Antibody Fv variants against an HxlR family regulator

The binder covered a surface of helices and loops on an HxlR family transcriptional regulator from Nitrosomonadaceae. Two phenylalanines and a leucine formed a hydrophobic patch there, accompanied by a basic loop and a helical stretch rich in glutamate and glutamine. All structures and binding outcomes described here were computed, not measured.

Target sequence: MTKSNQISRSSCPVSCALDILGDKWTLLVVRDLIFFRKRYFGDFQNSPEKIATNTLSDRLKKLEECHLLLRRRDPANARKIIYMPTEKCVDLAPPIMELVRWGAKYVPESNVHENLVQRFEQDPVEFMGEIRLSLRKENEANKE

Starting Fv: VH: QITLKESGPTLVKPTQTLTLTCTFSGFSLKTKPGIVSWIRQPPGKALEWLASILRNDKKRYNPSLKSRLTVTKDTSKNQVVLTMTNMDPVDTATYYCARAYGGGFAYWGQGTLVTVSS VL: DIQMTQSPSSLSTSVGDRVTITCRASQDIYPFLAWYQQKPGKAPKLLIYDADNLLSGVASRFSGSGSGTDFTFTISSLQPEDVATYFCQQALSYPLTFGQGTKLEIK

The predicted pose of the binder on its target:
Amino acid sequence: MTKSNQISRSSCPVSCALDILGDKWTLLVVRDLIFFRKRYFGDFQNSPEKIATNTLSDRLKKLEECHLLLRRRDPANARKIIYMPTEKCVDLAPPIMELVRWGAKYVPESNVHENLVQRFEQDPVEFMGEIRLSLRKENEANKE
Amino acid sequence: QITLKESGPTLVKPTQTLTLTCTFSGFSLKTKPGIVSWIRQPPGKALEWLASILRNDKKRYNPSLKSRLTVTKDTSKNQVVLTMTNMDPVDTATYYCARAYGGGFAYWGQGTLVTVSS
Amino acid sequence: DIQMTQSPSSLSTSVGDRVTITCRASQDIYPFLAWYQQKPGKAPKLLIYDADNLLSGVASRFSGSGSGTDFTFTISSLQPEDVATYFCQQALSYPLTFGQGTKLEIK
């Protein structure tokens, strides 16, 4: 079985999504890209879950191959790589927010940042619009 | 369009209970629930957050004042009410109600100065 | 609790000058920071949320930047009506906390 010819375990969309996202680390990297504006390799390493260097490298590569992020050279420092979420990636914000709501309700040890949850619950369309607008402004600033 | 107005006593004696009411105009708390907060500012000093009532009616209180604070919402009157017990002269401040938008407080009442003295 | 520290505490400068105010959080607040303007005897006015998002109707001379712990508020060309106290607020978690403010005056 080759990667280009790999057949999904099933055609169920949940199963297909898990084939991309279904490990302990991938959704946390997506969380950091979307909500926490993490862009440099070191930023992701500083997240509290303490992802190992080789695991992070592998997950960033997978996300790029799945078109969930783009990498580019930092115009201000050519030795650094900027990892930017795509609009496909940003579409994962609502599912992640629903995971946050579930975790906050059922996992007693969890500590929710209620600001994000309340903004999502109050107006999900506006919440998504603000995320997309912020990303567009960041992309515009990087071009100049 | 959307306005908030604080009402209640402007002079309170030490140990008394302060009750302040925030009345909303230009929208309905029933149909557009959102975060409503009480924030105070002692003369010449920084703003201090007191309490919030969240869109799901959960309440959050400043931990340093939690035993003294109660916030409630009355959607039929379009009001949010703050109660603060055991007032002390150090509690003299302008009290504001505010409503959140986009991760900040975009809507503020004009504020009411509450003086606590004998 | 997240402490917010502003610098400078006061600033006196001329019309047309660039004004820079900084805010430092005691821990990572990502981009969840708001900036307010407050004129004497008035309620605060929200200018910027999420570090760099100008609220609709706010003049384009105001801008914000930063994430993590270090944030900057800028007025590109000071106008007479900008005389006020400016302060930041972290919007990440309760208890919500405010900077002590920066009083801006014109020479």
């Amino acid at each position: 079985m080759t990667k280009s010819n790999q057949i999904s375990r099933s055609s169920c969309p949940v199963s297909c999504a898990l084939d991309i996202l279904g490990d302990k680390w991938t959704l946390l990297v997506v969380r950091d890209l979307i909500f926490f504006r993490k862009r440099y390799f070191g930023d992701f390493q500083n997240s509290p879950e303490k992802i190992a260097t080789n695991t992070l490298s592998d997950r960033l590569k997978k996300l790029e191959e799945c078109h969930l992020l783009l990498r580019r050279r930092d115009p201000a420092n050519a030795r650094k790589i900027i990892y930017m979420p795509t609009e496909k990636c940003v579409d994962l914000a609502p599912p992640i927010m629903e995971l946050v709501r579930w975790g906050a309700k059922y996992v007693p040890e969890s500590n929710v940042h209620e600001n994000l949850v309340q903004r999502f619950e109050q107006d999900p369309v506006e919440f998504m619009g603000e995320i997309r607008l912020s990303l567009r402004k960041e992309n515009e600033a990087n071009k100049e | 369009q959307i306005t908030l107005k604080e009402s209640g006593p402007t002079l309170v004696k030490p140990t008394q209970t302060l009750t302040l009411t925030c009345t909303f105009s230009g929208f309905s708390l029933k149909t557009k629930p959102g975060i409503v907060s009480w924030i105070r500012q002692p003369p010449g000093k920084a703003l201090e957050w007191l309490a919030s009532i969240l869109r799901n009616d959960k309440k959050r209180y400043n931990p340093s004042l939690k035993s003294r604070l109660t916030v409630t919402k009355d959607t039929s009157k379009n009001q949010v009410v703050l109660t603060m017990t055991n007032m002390d002269p150090v509690d003299t401040a302008t009290y504001y109600c505010a409503r959140a938008y986009g991760g900040g407080f975009a809507y503020w009442g004009q504020g009411t100065l509450v003086t606590v003295s004998s | 609790d997240i402490q917010m520290t502003q610098s400078p505490s006061s600033l006196s400068t001329s019309v047309g000058d660039r004004v820079t105010i900084t805010c430092r959080a005691s821990q990572d607040i990502y981009p969840f920071l708001a900036w307010y303007q407050q004129k004497p005897g008035k309620a605060p006015k929200l200018l910027i949320y999420d570090a760099d998002n100008l609220l609709s109707g706010v003049a384009s001379r105001f801008s914000g930047s930063g994430s993590g712990t270090d944030f900057t508020f800028t007025i590109s060309s000071l106008q007479p009506e900008d005389v006020a106290t400016y302060f930041c607020q972290q919007a990440l978690s309760y208890p919500l906390t405010f900077g002590q403010g920066t009083k801006l005056e014109i020479k």

Numbering is sequential along each chain and follows no antibody scheme. Binder residues are marked VH or VL, and unmarked residues belong to the target. Each variant was built on and compared with the parent sequence, the best design up to that point.

The first variant combined VH A100Y and VL D52E. The alanine had no steady target contact, while the aspartate made a salt bridge with R37 and a backbone hydrogen bond to K137. The modelled interaction got weaker. VH Y100 reached N115 and Q122, and VL E52 kept the salt bridge but lost K137. The added contacts did not explain the decline, and both mutations were dropped.

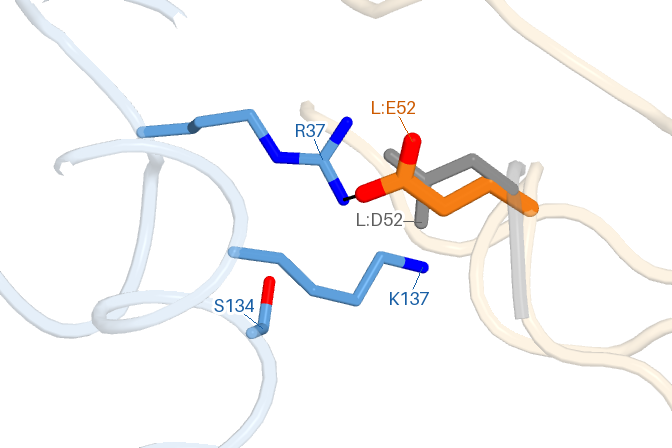
VL D52E near R37, S134 and K137, with the old side chain in gray, the new one in orange and target residues in blue. Dashes in these pictures mark polar contacts in a single prediction; the text follows the consensus of the predictions, so the two can differ.

VL F32Y and VL Y94F added a hydroxyl to one ring and removed it from another. VL F32, in CDR-L1, had rested against F36 and L116, while VL Y94, in CDR-L3, only grazed E114. The pair strengthened the modelled interaction and entered the parent sequence. VL Y32 kept the old packing, extended it to F35 and hydrogen-bonded to that residue's backbone. VL F94 settled against E114 and N115. The better fit of the rings probably outweighed a lost salt bridge between VH R55 and E121.

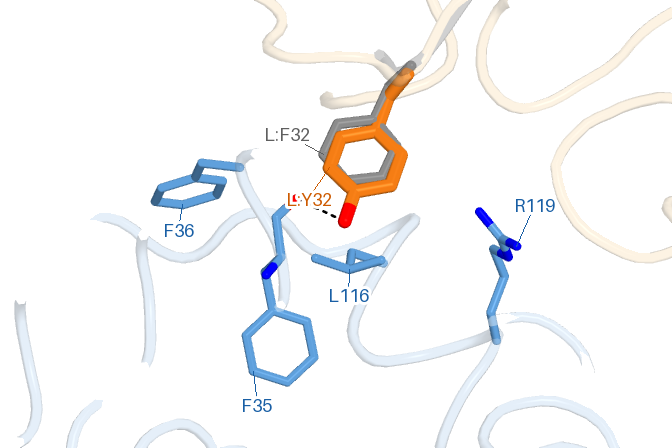
VL F32Y beside target residues F35, F36, L116 and R119.

Next came VH Y101R in CDR-H3 and VL P31Q in CDR-L1. The tyrosine had packed against and hydrogen-bonded to E126, and the proline had lain on F36 and R37. The modelled interaction grew stronger, and both mutations were kept. VH R101 formed a salt bridge with E126, VL Q31 retained the packing and added a hydrogen bond to the F35 backbone, and VL N53 gained one to K137. Charge pairing, the new hydrogen bonds or both may have helped.

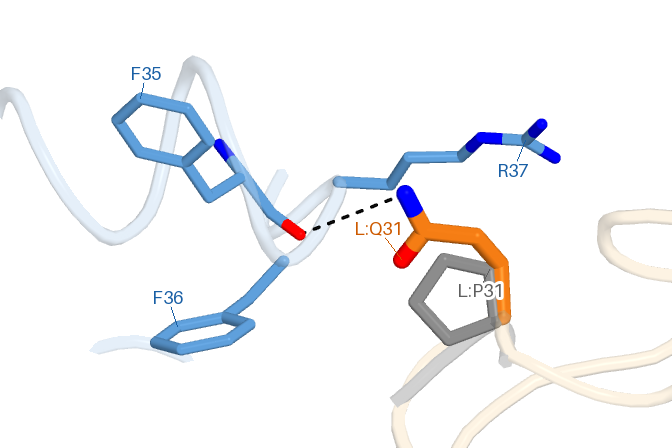
VL P31Q beside target residues F35, F36 and R37.

VH R101H and VL N53Y replaced the salt-bridge partner of E126 and the hydrogen-bond partner of K137. Predicted binding stayed about the same, so the parent sequence was retained. VH H101 hydrogen-bonded to E126, and VL Y53 lay against E130 and L133. The pose shifted, gaining VH contacts with E114 and losing VL packing on N115, changes that may have cancelled out.

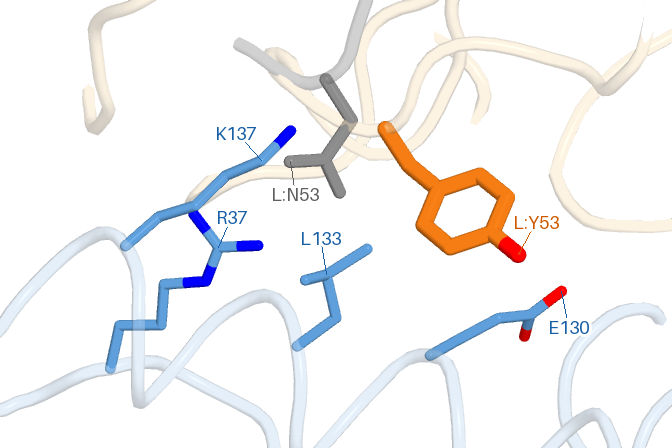
VL N53Y with target residues R37, E130, L133 and K137.

VH R99Y altered a CDR-H3 residue that brushed Q122, and VL Y30L a CDR-L1 ring that lay across F36 and K38. The modelled interaction became much weaker. VH Y99 hydrogen-bonded to Q122, but VL L30 reached only F36, and VL Y32 lost its packing on F35. Leucine may have been too small to keep CDR-L1 seated, although the VH mutation could also have contributed.

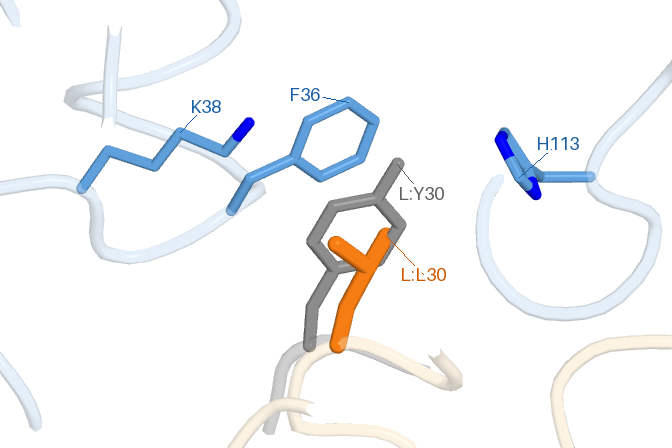
VL Y30L with target residues F36, K38 and H113.

Another variant carried VL Y32L, VL L92S and VL F94L. The tyrosine had covered F35, F36 and L116, the leucine H113 and L116, and the phenylalanine E114 and N115. A far weaker modelled interaction resulted. VL L32 and VL S92 made only glancing contacts, VL L94 made no steady one, and the tyrosine's hydrogen bond to F35 was gone. Shrinking all three side chains probably left the hydrophobic patch poorly covered.

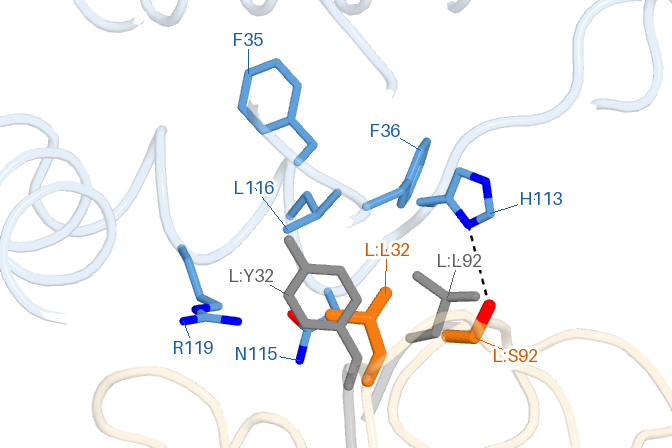
VL Y32L and VL L92S facing F35, F36, H113, N115, L116 and R119.

VH R60Q, VL D52I and VL L96R were tried together. The first two positions had formed salt bridges with E114 and R37, respectively, and the third had leaned on N115. The modelled interaction weakened sharply. Both bridges disappeared, although VL I52 still touched R37 and made a backbone hydrogen bond to K137, and VL R96 scarcely reached N115. The combined loss of charge pairs, or a long charged side chain in place of leucine, may have been responsible.

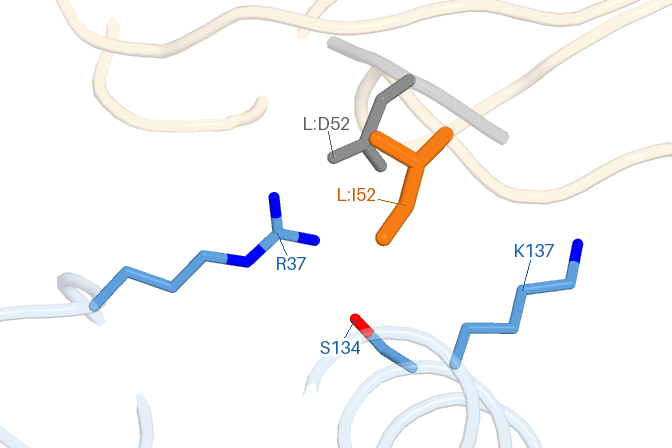
VL D52I near target residues R37, S134 and K137.

VH G102W was combined with VL Q31S and VL Y32I. The glycine had made a backbone hydrogen bond to R119, and both VL residues had bonded to the F35 backbone while packing around F36. The modelled interaction was much weaker. No reliable pose emerged, so the new contacts could not be read. Plausible causes were the loss of the CDR-L1 hydrogen bonds and the bulk of tryptophan in CDR-H3.

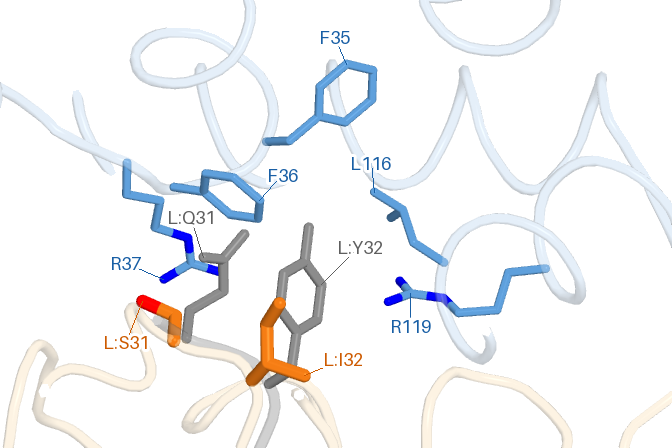
VL Y32I and VL Q31S with F35, F36, R37, L116 and R119.

VL D50E and VL L92Y enlarged two side chains. The aspartate, in CDR-L2, had paired with R119 and made a backbone hydrogen bond to R37, while the leucine had contacted H113 and L116. This greatly weakened the modelled interaction. VL E50 preserved both polar contacts, but VL Y92 lost L116, and VL F94 and VL L96 came away from N115. The larger ring may have unseated CDR-L3, though its effect was not isolated.

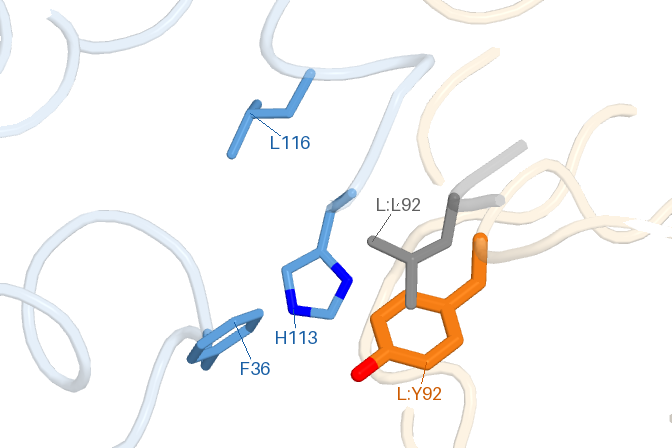
VL L92Y beside target residues F36, H113 and L116.

VL Y49W, VL D52N and VL N53Q lay in and beside CDR-L2. The framework tyrosine had skimmed R119 and E130, the aspartate had paired with R37, and the asparagine had hydrogen-bonded to K137. The modelled interaction was essentially unchanged, and the mutations were not kept. VL W49 packed against E130, VL Q53 maintained the K137 bond, and VL N52 hardly touched R37. That salt bridge seemed either dispensable or offset by the other changes.

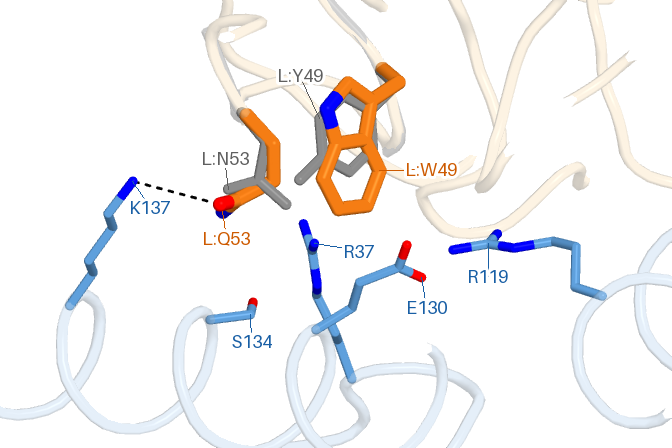
VL N53Q and VL Y49W with R37, R119, E130, S134 and K137.

VL Y32M and VL D52W replaced the ring on F35, F36 and L116 and the acid paired with R37. The modelled interaction came out far weaker. VL M32 still reached F36 and L116 but lost both packing and hydrogen bonding at F35, while VL W52 lay against R37 without a matching charge. Hydrophobic contact apparently could not stand in for the polar interactions at one or both sites.

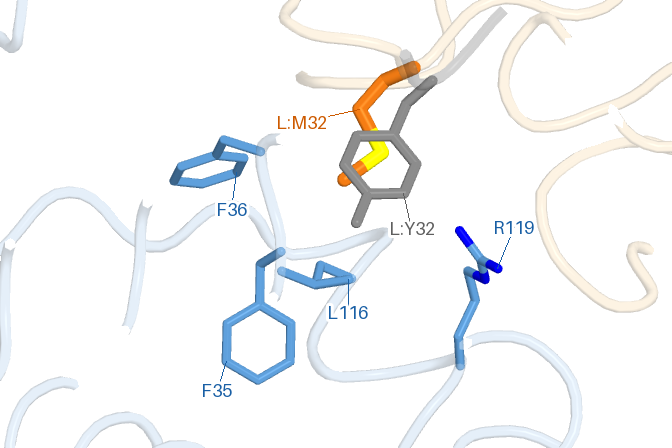
VL Y32M beside target residues F35, F36, L116 and R119.

VL Q31W was paired with VL A91N. The glutamine had bonded to the F35 backbone and touched F36 and R37, and the alanine, in CDR-L3, had made a backbone hydrogen bond to N115. Together they made the modelled interaction much weaker. VL W31 kept the packing but not the hydrogen bond, VL N91 still bonded to N115, and VL D50 lost its backbone bond to R37. Crowding by either larger side chain was a possible cause.

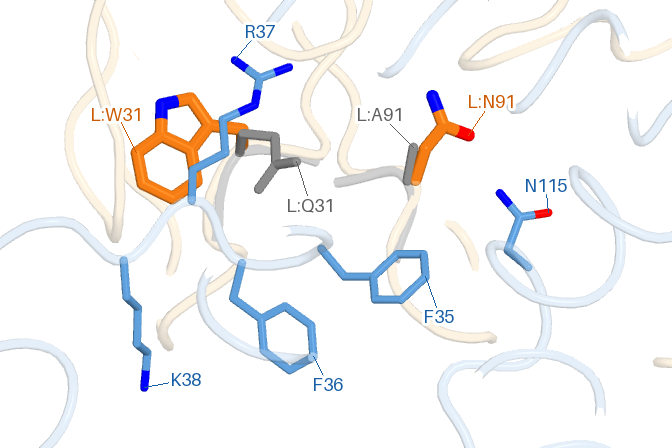
VL Q31W and VL A91N with F35, F36, R37, K38 and N115.

Within CDR-L3, VL S93R and VL L96I changed a serine hydrogen-bonded to H113 and a leucine resting on N115. The modelled interaction held roughly level, and the parent sequence stood. VL R93 only brushed N111, H113 and N115, and neither VL I96 nor VL F94 packed against N115. The contacts did not show why these losses were tolerated.

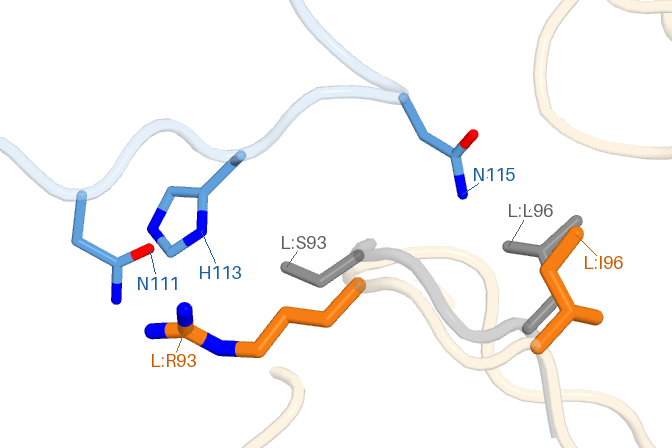
VL S93R and VL L96I near N111, H113 and N115.

VH R101H, VL Y32L and VL L92H changed the arginine paired with E126, the tyrosine on the hydrophobic patch and the leucine against H113 and L116. The modelled interaction weakened. VH H101 hydrogen-bonded to E126, while both new VL residues made only marginal contact. Since VH R101H had appeared earlier in a neutral variant, the lost VL contacts were the likelier cause.

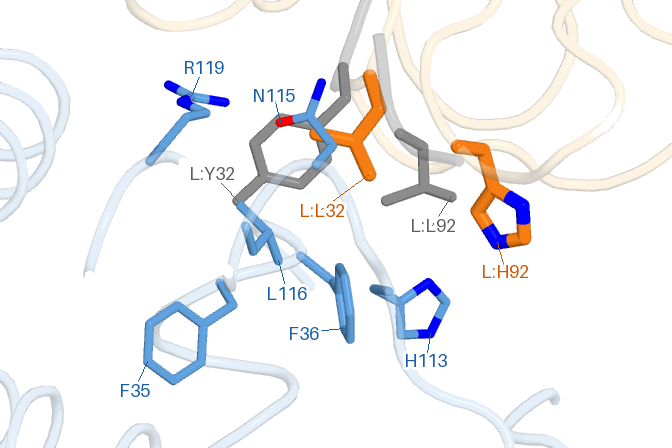
VL Y32L and VL L92H facing F35, F36, H113, N115, L116 and R119.

VH R55S shortened a CDR-H2 residue lying on E121, and VL Q31F replaced the glutamine at F35, F36 and R37. Predicted binding hardly moved, and neither mutation was carried forward. VH S55 made a backbone hydrogen bond to Q118 and touched Q122. VL F31 packed against F35, F36 and R37, which may have compensated for its missing hydrogen bond.

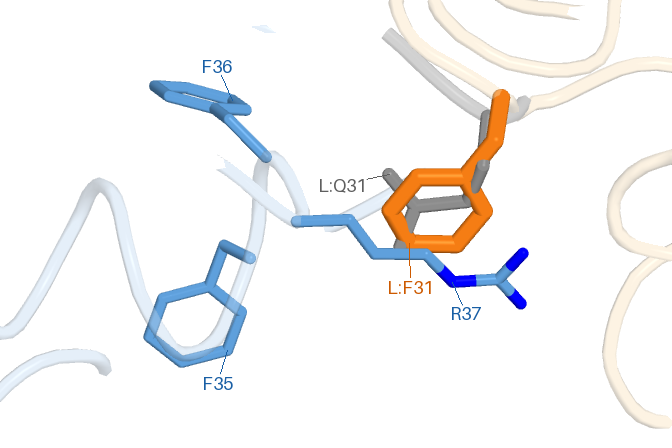
VL Q31F beside target residues F35, F36 and R37.

VH G102L was tried with VL A91T and VL S93E. The glycine and alanine had made backbone hydrogen bonds to R119 and N115, respectively, and the serine had bonded to H113. The modelled interaction got stronger, and all three were kept. VH L102 gave up R119 to pack against E126 and E130, while VL T91 and VL E93 preserved the earlier bonds. New hydrogen bonds linked VH I35 to Q122, VH G103 to N115 and VL Y49 to E130. Leucine may have filled space along the helix, but no single mutation could be credited.

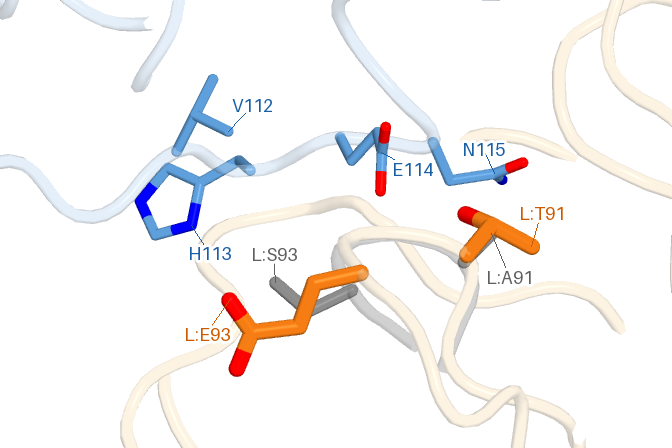
VL S93E and VL A91T beside V112, H113, E114 and N115.

That variant was the best overall, with a far stronger modelled interaction than the starting Fv and a confidently predicted interface. It carried VH Y101R and VH G102L, together with VL P31Q, VL F32Y, VL A91T, VL S93E and VL Y94F.

Final Fv: VH: QITLKESGPTLVKPTQTLTLTCTFSGFSLKTKPGIVSWIRQPPGKALEWLASILRNDKKRYNPSLKSRLTVTKDTSKNQVVLTMTNMDPVDTATYYCARARLGGFAYWGQGTLVTVSS VL: DIQMTQSPSSLSTSVGDRVTITCRASQDIYQYLAWYQQKPGKAPKLLIYDADNLLSGVASRFSGSGSGTDFTFTISSLQPEDVATYFCQQTLEFPLTFGQGTKLEIK

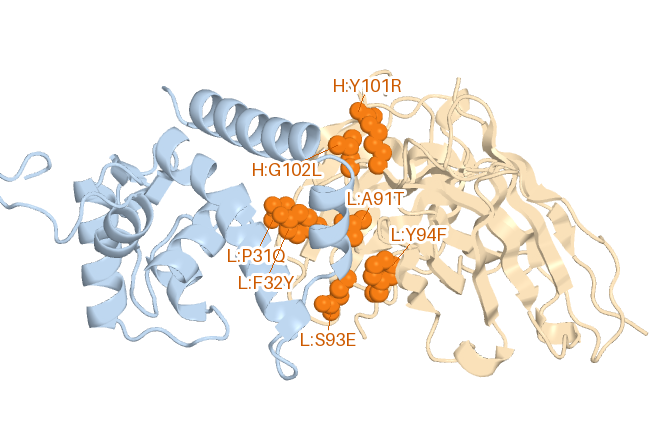
The whole final complex, with the target in pale blue, the binder in pale orange and side chains that differ from the start as orange spheres.

The predictions favored a binder that covered F35, F36 and L116 while hydrogen-bonding to the F35 backbone. Tyrosine at VL 32 did both, supported by tyrosine at VL 30 and leucine at VL 92. Every variant that replaced one of these three had weaker predicted binding, though always alongside other mutations. Glutamine suited VL 31, where phenylalanine also appeared tolerable. Near N115, the favored designs had a small residue at VL 91 and phenylalanine at VL 94.

Along the acidic helix, the predictions favored arginine at VH 101 opposite E126 and leucine at VH 102, with the charge pairs from VH R60 to E114 and VL D50 to R119 left in place. VH 55, VL 49, VL 53 and VL 93 accepted more variety. The changes to avoid, judged from the combinations tried, were replacing the CDR-L1 tyrosines with non-aromatic residues, putting polar or aromatic side chains at VL 92, placing tryptophan at VL 31 or large hydrophobic residues at VL 52, and removing the E114 and R37 salt bridges together.